Nanobody substitutions against a CGNR zinc finger protein

The target, a zinc finger CGNR domain-containing protein from Hyphomicrobiales (possibly one domain of it): MADETSAKHRAPRRRDWRFLFRSDSLALNFTATVAGPRPRPDGKDRLSEPALLDRWFCEAQLPPLAHEVSERGLEKAKALRESIFRVAVSGLKTTTVSPDDVEHINSAARAGVAPLRLGPDGQSAIPPDESTLDELLGLIARDAIDVFSGPYRDRIRKCGSPKCQVLFVDRSRAGNRRWCAMSPCGDQASARAYRKRKKATVQEQL

The starting nanobody: QVQLQESGGGLVQAGGSLRLSCAASGSTSSIQLMGWYRQAPGKQREFVAISGKKRTSYAGSVKGRFTISRDNAKNTVYLQMNSLEPEDTAVYYCNVLDNGEDYWGQGTQVTVSA

Predicted structure:
């Protein structure tokens, strides 16, 4: 069997190298740039170079950056990411939030605001041609504020897969979503449950 | 829908040069980024270089030695690798971000002997 059109050779495991956009929130997608459980050694932080933050903004479909991300800019972005993560986890655990993390999110939300522009037909918004780092971090911070203060604030979940741990907003009608995605996280849980029971059961539905 | 074909890898002695190519074909609509990543044995894949709309960017470990360029008419990205070191030994993967979707090549081996 020597079919070269077959895509047999694949890139190594996608979690190790790709950004995940499974959280149904810009801010929580930003927290997913750290893979796996926190805290962990920094080898799992996918924002390892300033250029990768720029790439994340492109994959998130945000306006292009006007300027190259500096090392200091990357550290600023990571600090905001971790403040958002900690506030989200405090909500999950019903624990007291850090005032420093709340102030950090609020400060970022104020620090960068791109002007909105209405299109010449009066019926559409025009995205900016480019944005500053502070403007894009401001969008993320305001999304975090919207999620934490909005109607889905009690539906912030941690993915049920032990290897994943992605935070997501459960916007499902039933409110019982357990995984950030069925594949691979839900499928892995189903296979594990099947092996434990010894008897085949109807496939897991979440 | 996008197929990527890398070429140009091989064995080279330290201090040498190689040029990698990656051609994108198929149903391309809005290529946002073209770039290169690499994975050495036992290590995680790491960023090497990206060519975007406005600028190119490099990992710190290759800056000044590697140059990314692209030919938009051919949807082809190149990586000129100079002053190669044994630490550059890896499988190099081409990456294209097209209309929000992420595509990867099969990889091409680069081996730099001492």
């Amino acid at each position: 069997m020597a079919d070269e059109t077959s895509a047999k050779h694949r890139a190594p495991r996608r979690r190790d190298w790709r950004f995940l956009f499974r959280s149904d929130s810009l801010a929580l997608n930003f927290t997913a740039t750290v893979a796996g459980p926190r805290p962990r050694p920094d080898g799992k932080d996918r924002l390892s170079e300033p250029a990768l933050l720029d790439r994340w903004f492109c994959e998130a479909q945000l306006p292009p950056l006007a300027h190259e991300v500096s090392e200091r800019g990357l550290e600023k972005a990571k600090a905001l990411r971790e403040s958002i993560f900690r506030v989200a986890v405090s909500g999950l655990k019903t624990t007291t939030v850090s005032p420093d993390d709340v102030e950090h999110i609020n400060s970022a939300a104020r620090a960068g605001v791109a002007p909105l522009r209405l299109g010449p037909d009066g019926q559409s918004a025009i995205p900016p041609d480019e944005s500053t780092l502070d403007e894009l971090l401001g969008l993320i911070a305001r999304d975090a504020i919207d999620v934490f203060s909005g109607p889905y604030r009690d539906r912030i979940r941690k993915c049920g897969s032990p290897k994943c741990q992605v935070l997501f907003v459960d916007r499902s009608r039933a409110g019982n979503r357990r995984w950030c995605a069925m594949s691979p996280c839900g499928d892995q849980a189903s296979a594990r449950a099947y092996r434990k029971r010894k008897k085949a059961t109807v496939q897991e539905q979440l | 829908q996008v197929q990527l074909q890398e070429s140009g890898g091989g064995l080279v002695q330290a201090g040498g040069s190689l040029r990698l190519s990656c051609a994108a074909s198929g149903s391309t609509s809005s290529i946002q980024l073209m770039g290169w990543y690499r994975q050495a044995p036992g290590k995680q894949r790491e960023f090497v270089a990206i060519s975007g709309k406005k600028r190119t960017s490099y990992a710190g470990s290759v800056k000044g030695r590697f140059t990314i360029s692209r030919d938009n008419a051919k949807n082809t990205v190149y990586l000129q690798m100079n002053s190669l070191e044994p630490e550059d030994t890896a499988v190099y993967y081409c990456n294209v971000l097209d209309n929000g979707e992420d595509y990867w090549g099969q990889g091409t081996q680069v081996t730099v002997s001492a």

The site centres on a target helix carrying Ala51, Leu52, Asp54, Arg55, Cys58 and Glu59. Around it lie the loop from Gln61 to Glu68, Glu130, and an N-terminal patch including Pro12 and Trp17. Numbering is sequential along each chain, not by an antibody scheme, and both chains have an Arg55.

All structures and outcomes here are computed by prediction, and none is measured in an assay. Each round modifies the reference, the best design so far, and is compared with it.

Round 1. Binder Arg55, in CDR2, changes to Tyr. The arginine forms a salt bridge with target Asp54, hydrogen-bonds to the backbone of target Leu65, and rests against Leu65, His67 and Glu68. Computed binding goes down. Tyrosine hydrogen-bonds to Asp54 and still touches Leu65, but the other loop contacts go, and binder Ile50 leaves target Arg55. A neutral ring probably suits this acidic spot less well than a long cation.

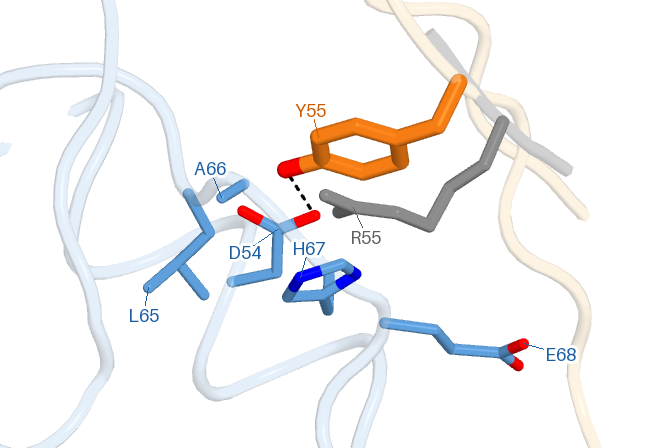
Binder Arg55 to Tyr near target Asp54 and Leu65 to Glu68, with the old side chain gray, the new one orange and target residues blue. Throughout, dashed lines are the polar contacts of just the one model drawn; only those that persist from model to model count as bonds in the text.

Round 2. Binder Arg55 goes to Lys, and Gly100 in CDR3, which only grazes target Gln61, goes to Ser. The modelled interaction gets weaker. Lysine keeps the salt bridge and loop packing but loses the hydrogen bond to the target backbone, while serine lies against Gln61. Charge alone may not replace arginine's branched hydrogen-bond donor, although the two substitutions cannot be separated.

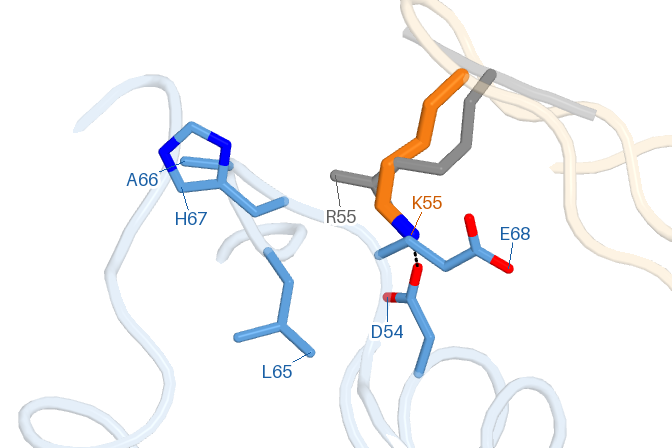
Binder Arg55 to Lys, with target Asp54, Leu65, His67 and Glu68.

Round 3. The same binder positions change again, Arg55 to Gly and Gly100 to Gln. The pair is predicted to destabilize the complex, and no reliable pose emerges. Removing the side chain that links target Asp54 to the neighbouring loop is a plausible cause, but the glutamine may contribute.

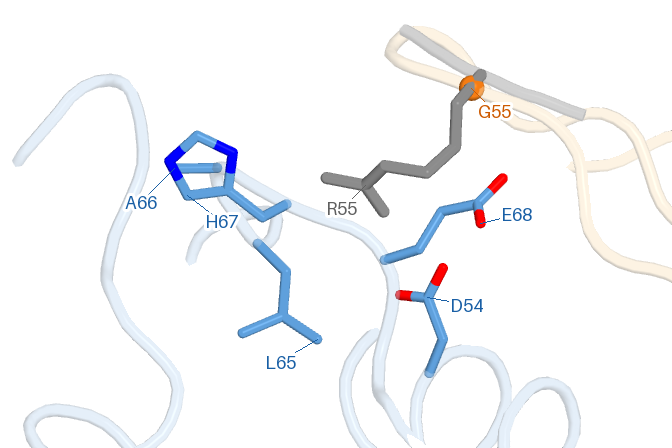
Binder Arg55 to Gly, with target Asp54 and Leu65 to Glu68.

Round 4. Binder Ser30, a CDR1 residue without a steady target contact, becomes Asn. Computed binding stays about level. Asparagine finds no lasting partner either, as expected for a position outside the interface, and the reference is unchanged.

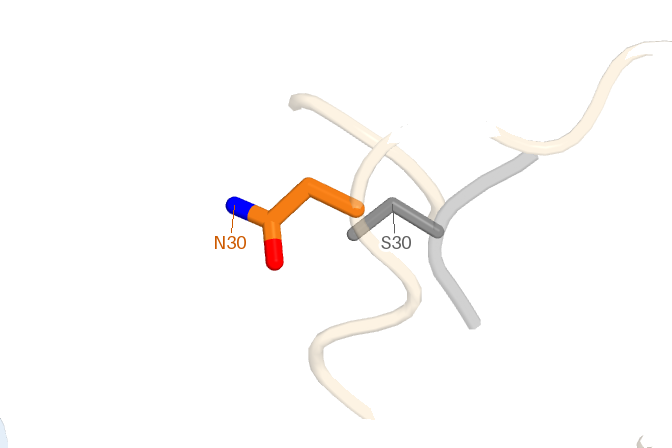
Binder Ser30 to Asn, with no target residue near enough to draw.

Round 5. Binder Leu33, in CDR1, changes to Ser. The leucine sits against Arg55 and Cys58 of the target helix. The modelled interaction gets much weaker, and the nanobody has no dependable placement. A small polar side chain probably cannot cover this nonpolar surface.

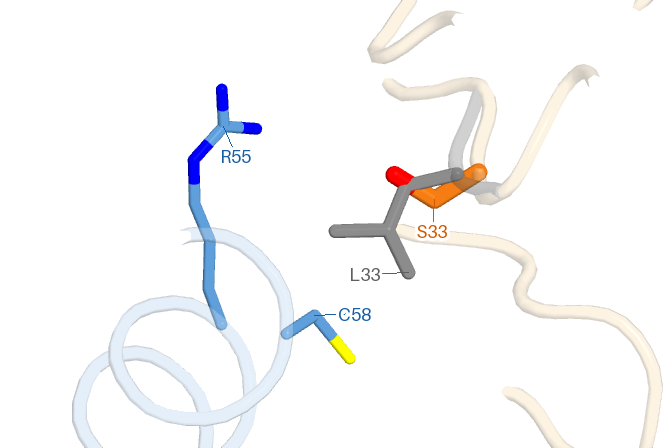
Binder Leu33 to Ser, laid onto the earlier design's pose, with target Arg55 and Cys58.

Round 6. Binder Leu33 goes to Arg at the same helix contact. Computed binding drops sharply, again without a trustworthy pose. Arginine has ample length, but it would bring a positive charge next to target Arg55, which may be the difficulty.

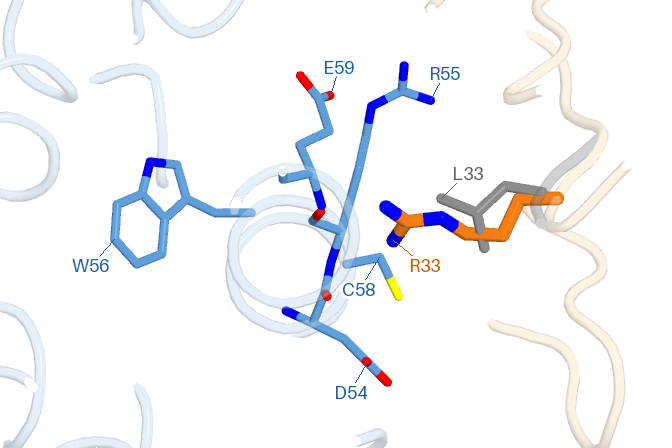
Binder Leu33 to Arg, laid onto the earlier design's pose, with target Asp54 to Glu59.

Round 7. Binder Leu33 becomes Trp, again opposite target Arg55 and Cys58. This is predicted to destabilize the complex severely, and the pose is uncertain. Tryptophan is hydrophobic but far bulkier, so size and shape seem to matter here as well as polarity.

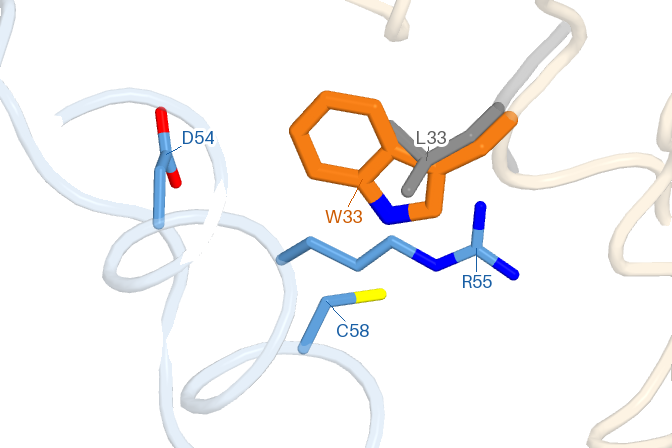
Binder Leu33 to Trp, with target Asp54, Arg55 and Cys58.

Round 8. Binder Arg55 to Tyr is combined with Asn95 to Gln in CDR3. The arginine pairs with target Asp54, and the asparagine hydrogen-bonds to target Arg55. The modelled interaction weakens greatly, with no credible pose. Tyrosine alone costs less in round 1, suggesting that the longer amide adds to the loss, at least in this combination.

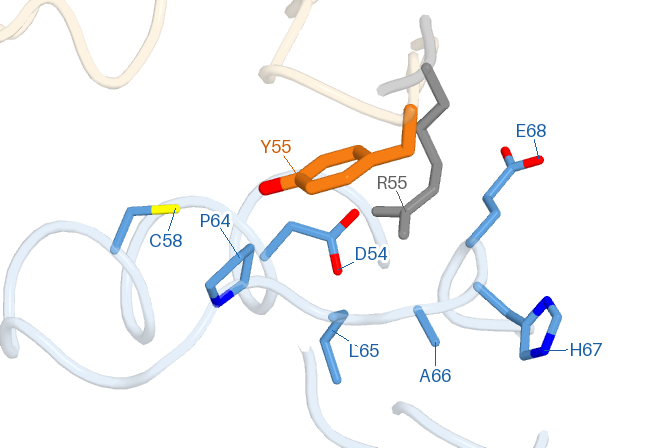
Binder Arg55 to Tyr, with target Asp54, Cys58 and Pro64 to Glu68.

Round 9. Binder Gly100, in marginal contact with target Gln61, changes to Asn. Computed binding goes up, and this design becomes the reference. Asparagine hydrogen-bonds to the backbone of target Glu59 and lies against Gln61, so the amide probably helps by reaching polar groups that glycine cannot. The pose shifts: binder Gln44 meets target Lys44, and binder Tyr37 stops packing against target Arg55.

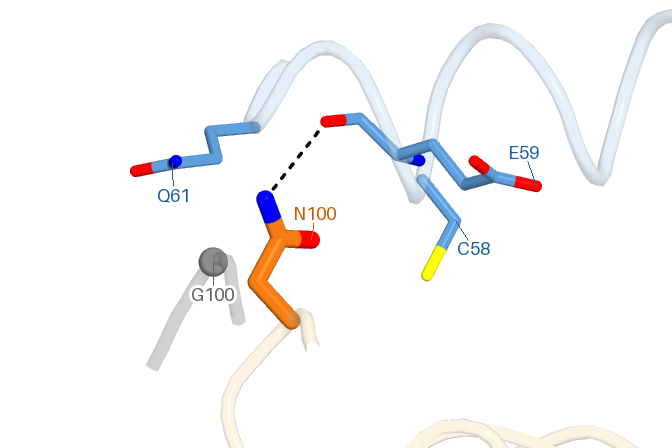
Binder Gly100 to Asn, with target Cys58, Glu59 and Gln61.

Round 10. Binder Gly52, in CDR2, has no steady target contact and goes to Leu. The substitution is predicted to stabilize the complex and is carried forward. Leucine settles against target Asp54 and Cys58, probably filling empty space beside the helix. As the pose moves, binder Gln44 hydrogen-bonds to target Asp16, and binder Arg55 gives up a hydrogen bond to the backbone of target Ala66.

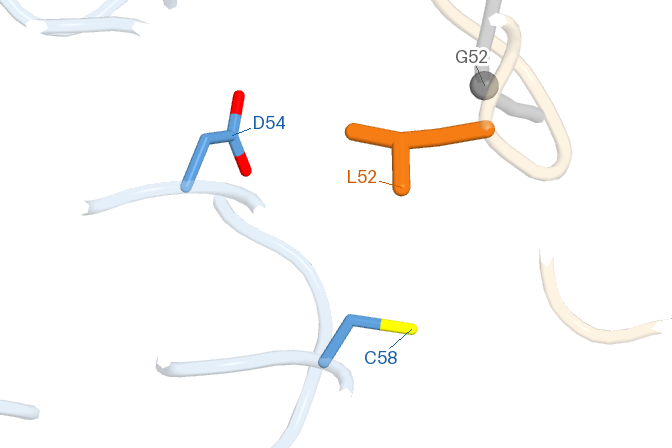
Binder Gly52 to Leu, with target Asp54 and Cys58.

Round 11. Binder Thr56 goes to Gly, and Asp102 to Glu. The CDR2 threonine has no regular target partner; the CDR3 aspartate forms a salt bridge with target Arg55 while lying near the like charge of target Glu59. The modelled interaction gets stronger, and both substitutions enter the reference. Glutamate keeps the same charge relationships, and glycine makes no steady contact. Binder Tyr37 packs against target Arg55 again, binder Ile50 meets target Asp54, and binder Arg55 hydrogen-bonds to the backbone of target His67, while binder Ser57 leaves target Ala51. A more flexible CDR2 or a longer acid could allow this adjustment, but neither is tested alone.

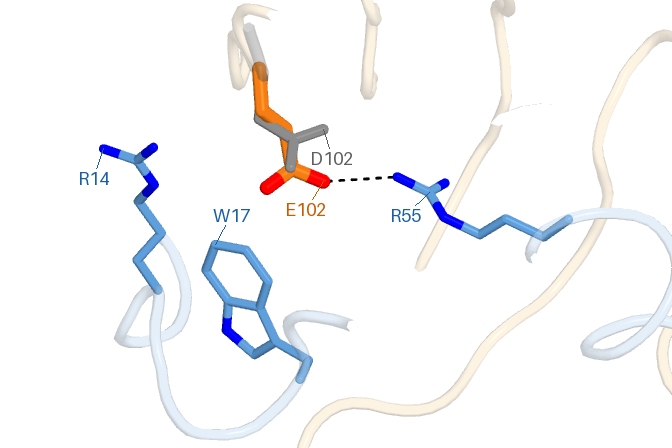
Binder Asp102 to Glu, the old binder laid onto the new pose, with target Arg14, Trp17 and Arg55.

Round 12. Binder Lys53, in CDR2 and without a lasting target contact, becomes Ile. Computed binding is essentially unchanged, so the reference stands. Isoleucine also stays clear of the target, suggesting that the charge here contributes little.

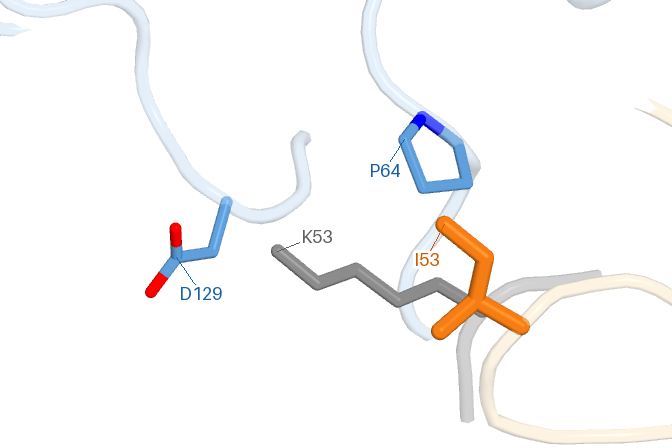
Binder Lys53 to Ile, with target Pro64 and Asp129.

Round 13. The same unengaged binder Lys53 changes to Phe. The complex is predicted to be far less stable. The ring reaches target Pro64 and the pose shifts, adding some packing elsewhere but undoing the Tyr37, Ile50 and Arg55 contacts that the binder gains in round 11. Since isoleucine is tolerated, the likely problem is the ring displacing the nanobody, rather than the lost charge.

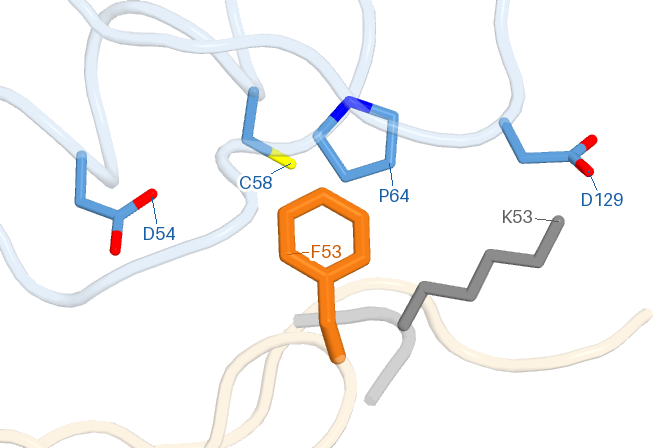
Binder Lys53 to Phe, with target Asp54, Cys58, Pro64 and Asp129.

Round 14. Binder Ser57, in CDR2, goes to Trp. The serine now touches and hydrogen-bonds to target Asp54. Computed binding falls steeply. Tryptophan keeps a hydrogen bond to Asp54 and spreads over target Ala51, His67 and Glu68. However, the pose moves, and binder Arg55 loses its Asp54 salt bridge and its bond to the His67 backbone. The large ring appears to crowd out a more valuable neighbour.

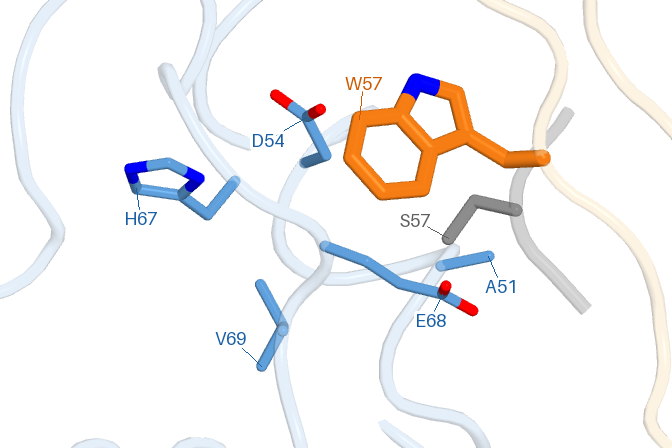
Binder Ser57 to Trp, with target Ala51, Asp54, His67, Glu68 and Val69.

Round 15. Binder Leu33 changes to Phe, and Tyr58 to His. The leucine rests on target Arg55, and the CDR2 tyrosine just brushes target Ala51. The modelled interaction gets weaker. Phenylalanine covers target Arg55, Cys58 and Glu59, binder Leu97 loses its contact with Glu59, and histidine stays as peripheral as tyrosine. Excess bulk at position 33 would agree with round 7, though the histidine cannot be excluded as a cause.

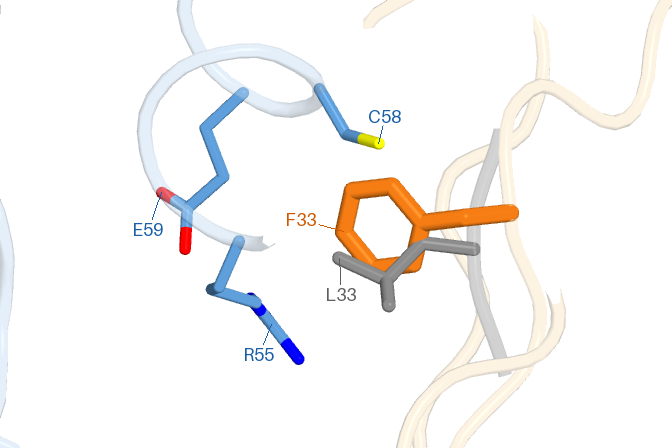
Binder Leu33 to Phe, with target Arg55, Cys58 and Glu59.

The best design is the reference from round 11, carrying Gly52 to Leu, Thr56 to Gly, Gly100 to Asn and Asp102 to Glu. It is predicted to bind far more strongly than the start, with a well-defined modelled interface.

Its sequence: QVQLQESGGGLVQAGGSLRLSCAASGSTSSIQLMGWYRQAPGKQREFVAISLKKRGSYAGSVKGRFTISRDNAKNTVYLQMNSLEPEDTAVYYCNVLDNNEEYWGQGTQVTVSA

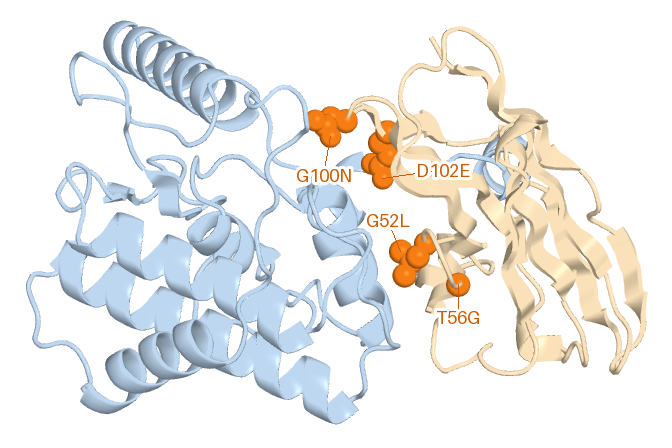
The final complex, target pale blue and binder pale orange, with side chains that differ from the start as orange spheres.

The predictions favor a binder that engages both central charges of the target helix. Target Arg55 is held by hydrogen bonds from binder Tyr37 and Asn95, an acid at binder position 102, and a medium-sized aliphatic side chain, Leu33. Target Asp54 is best served by arginine at binder position 55, which also bonds to the adjacent loop's backbone, with a small Ser57 and a hydrophobic Leu52 alongside. At the edge, the predictions favor a short amide at binder position 100, which in the final model hydrogen-bonds to target Gln61.

Other binder contacts are never varied, so their importance is untested: Phe47 on target Ala51 and Leu52, Arg45 and Trp104 on target Trp17, and the salt bridges from Lys54 and Lys63 to target Glu130 and Glu68.

The predictions argue against replacing binder Leu33 or Arg55, and against large aromatic rings at binder positions 53 and 57, where added contact comes at the expense of the polar network around the helix.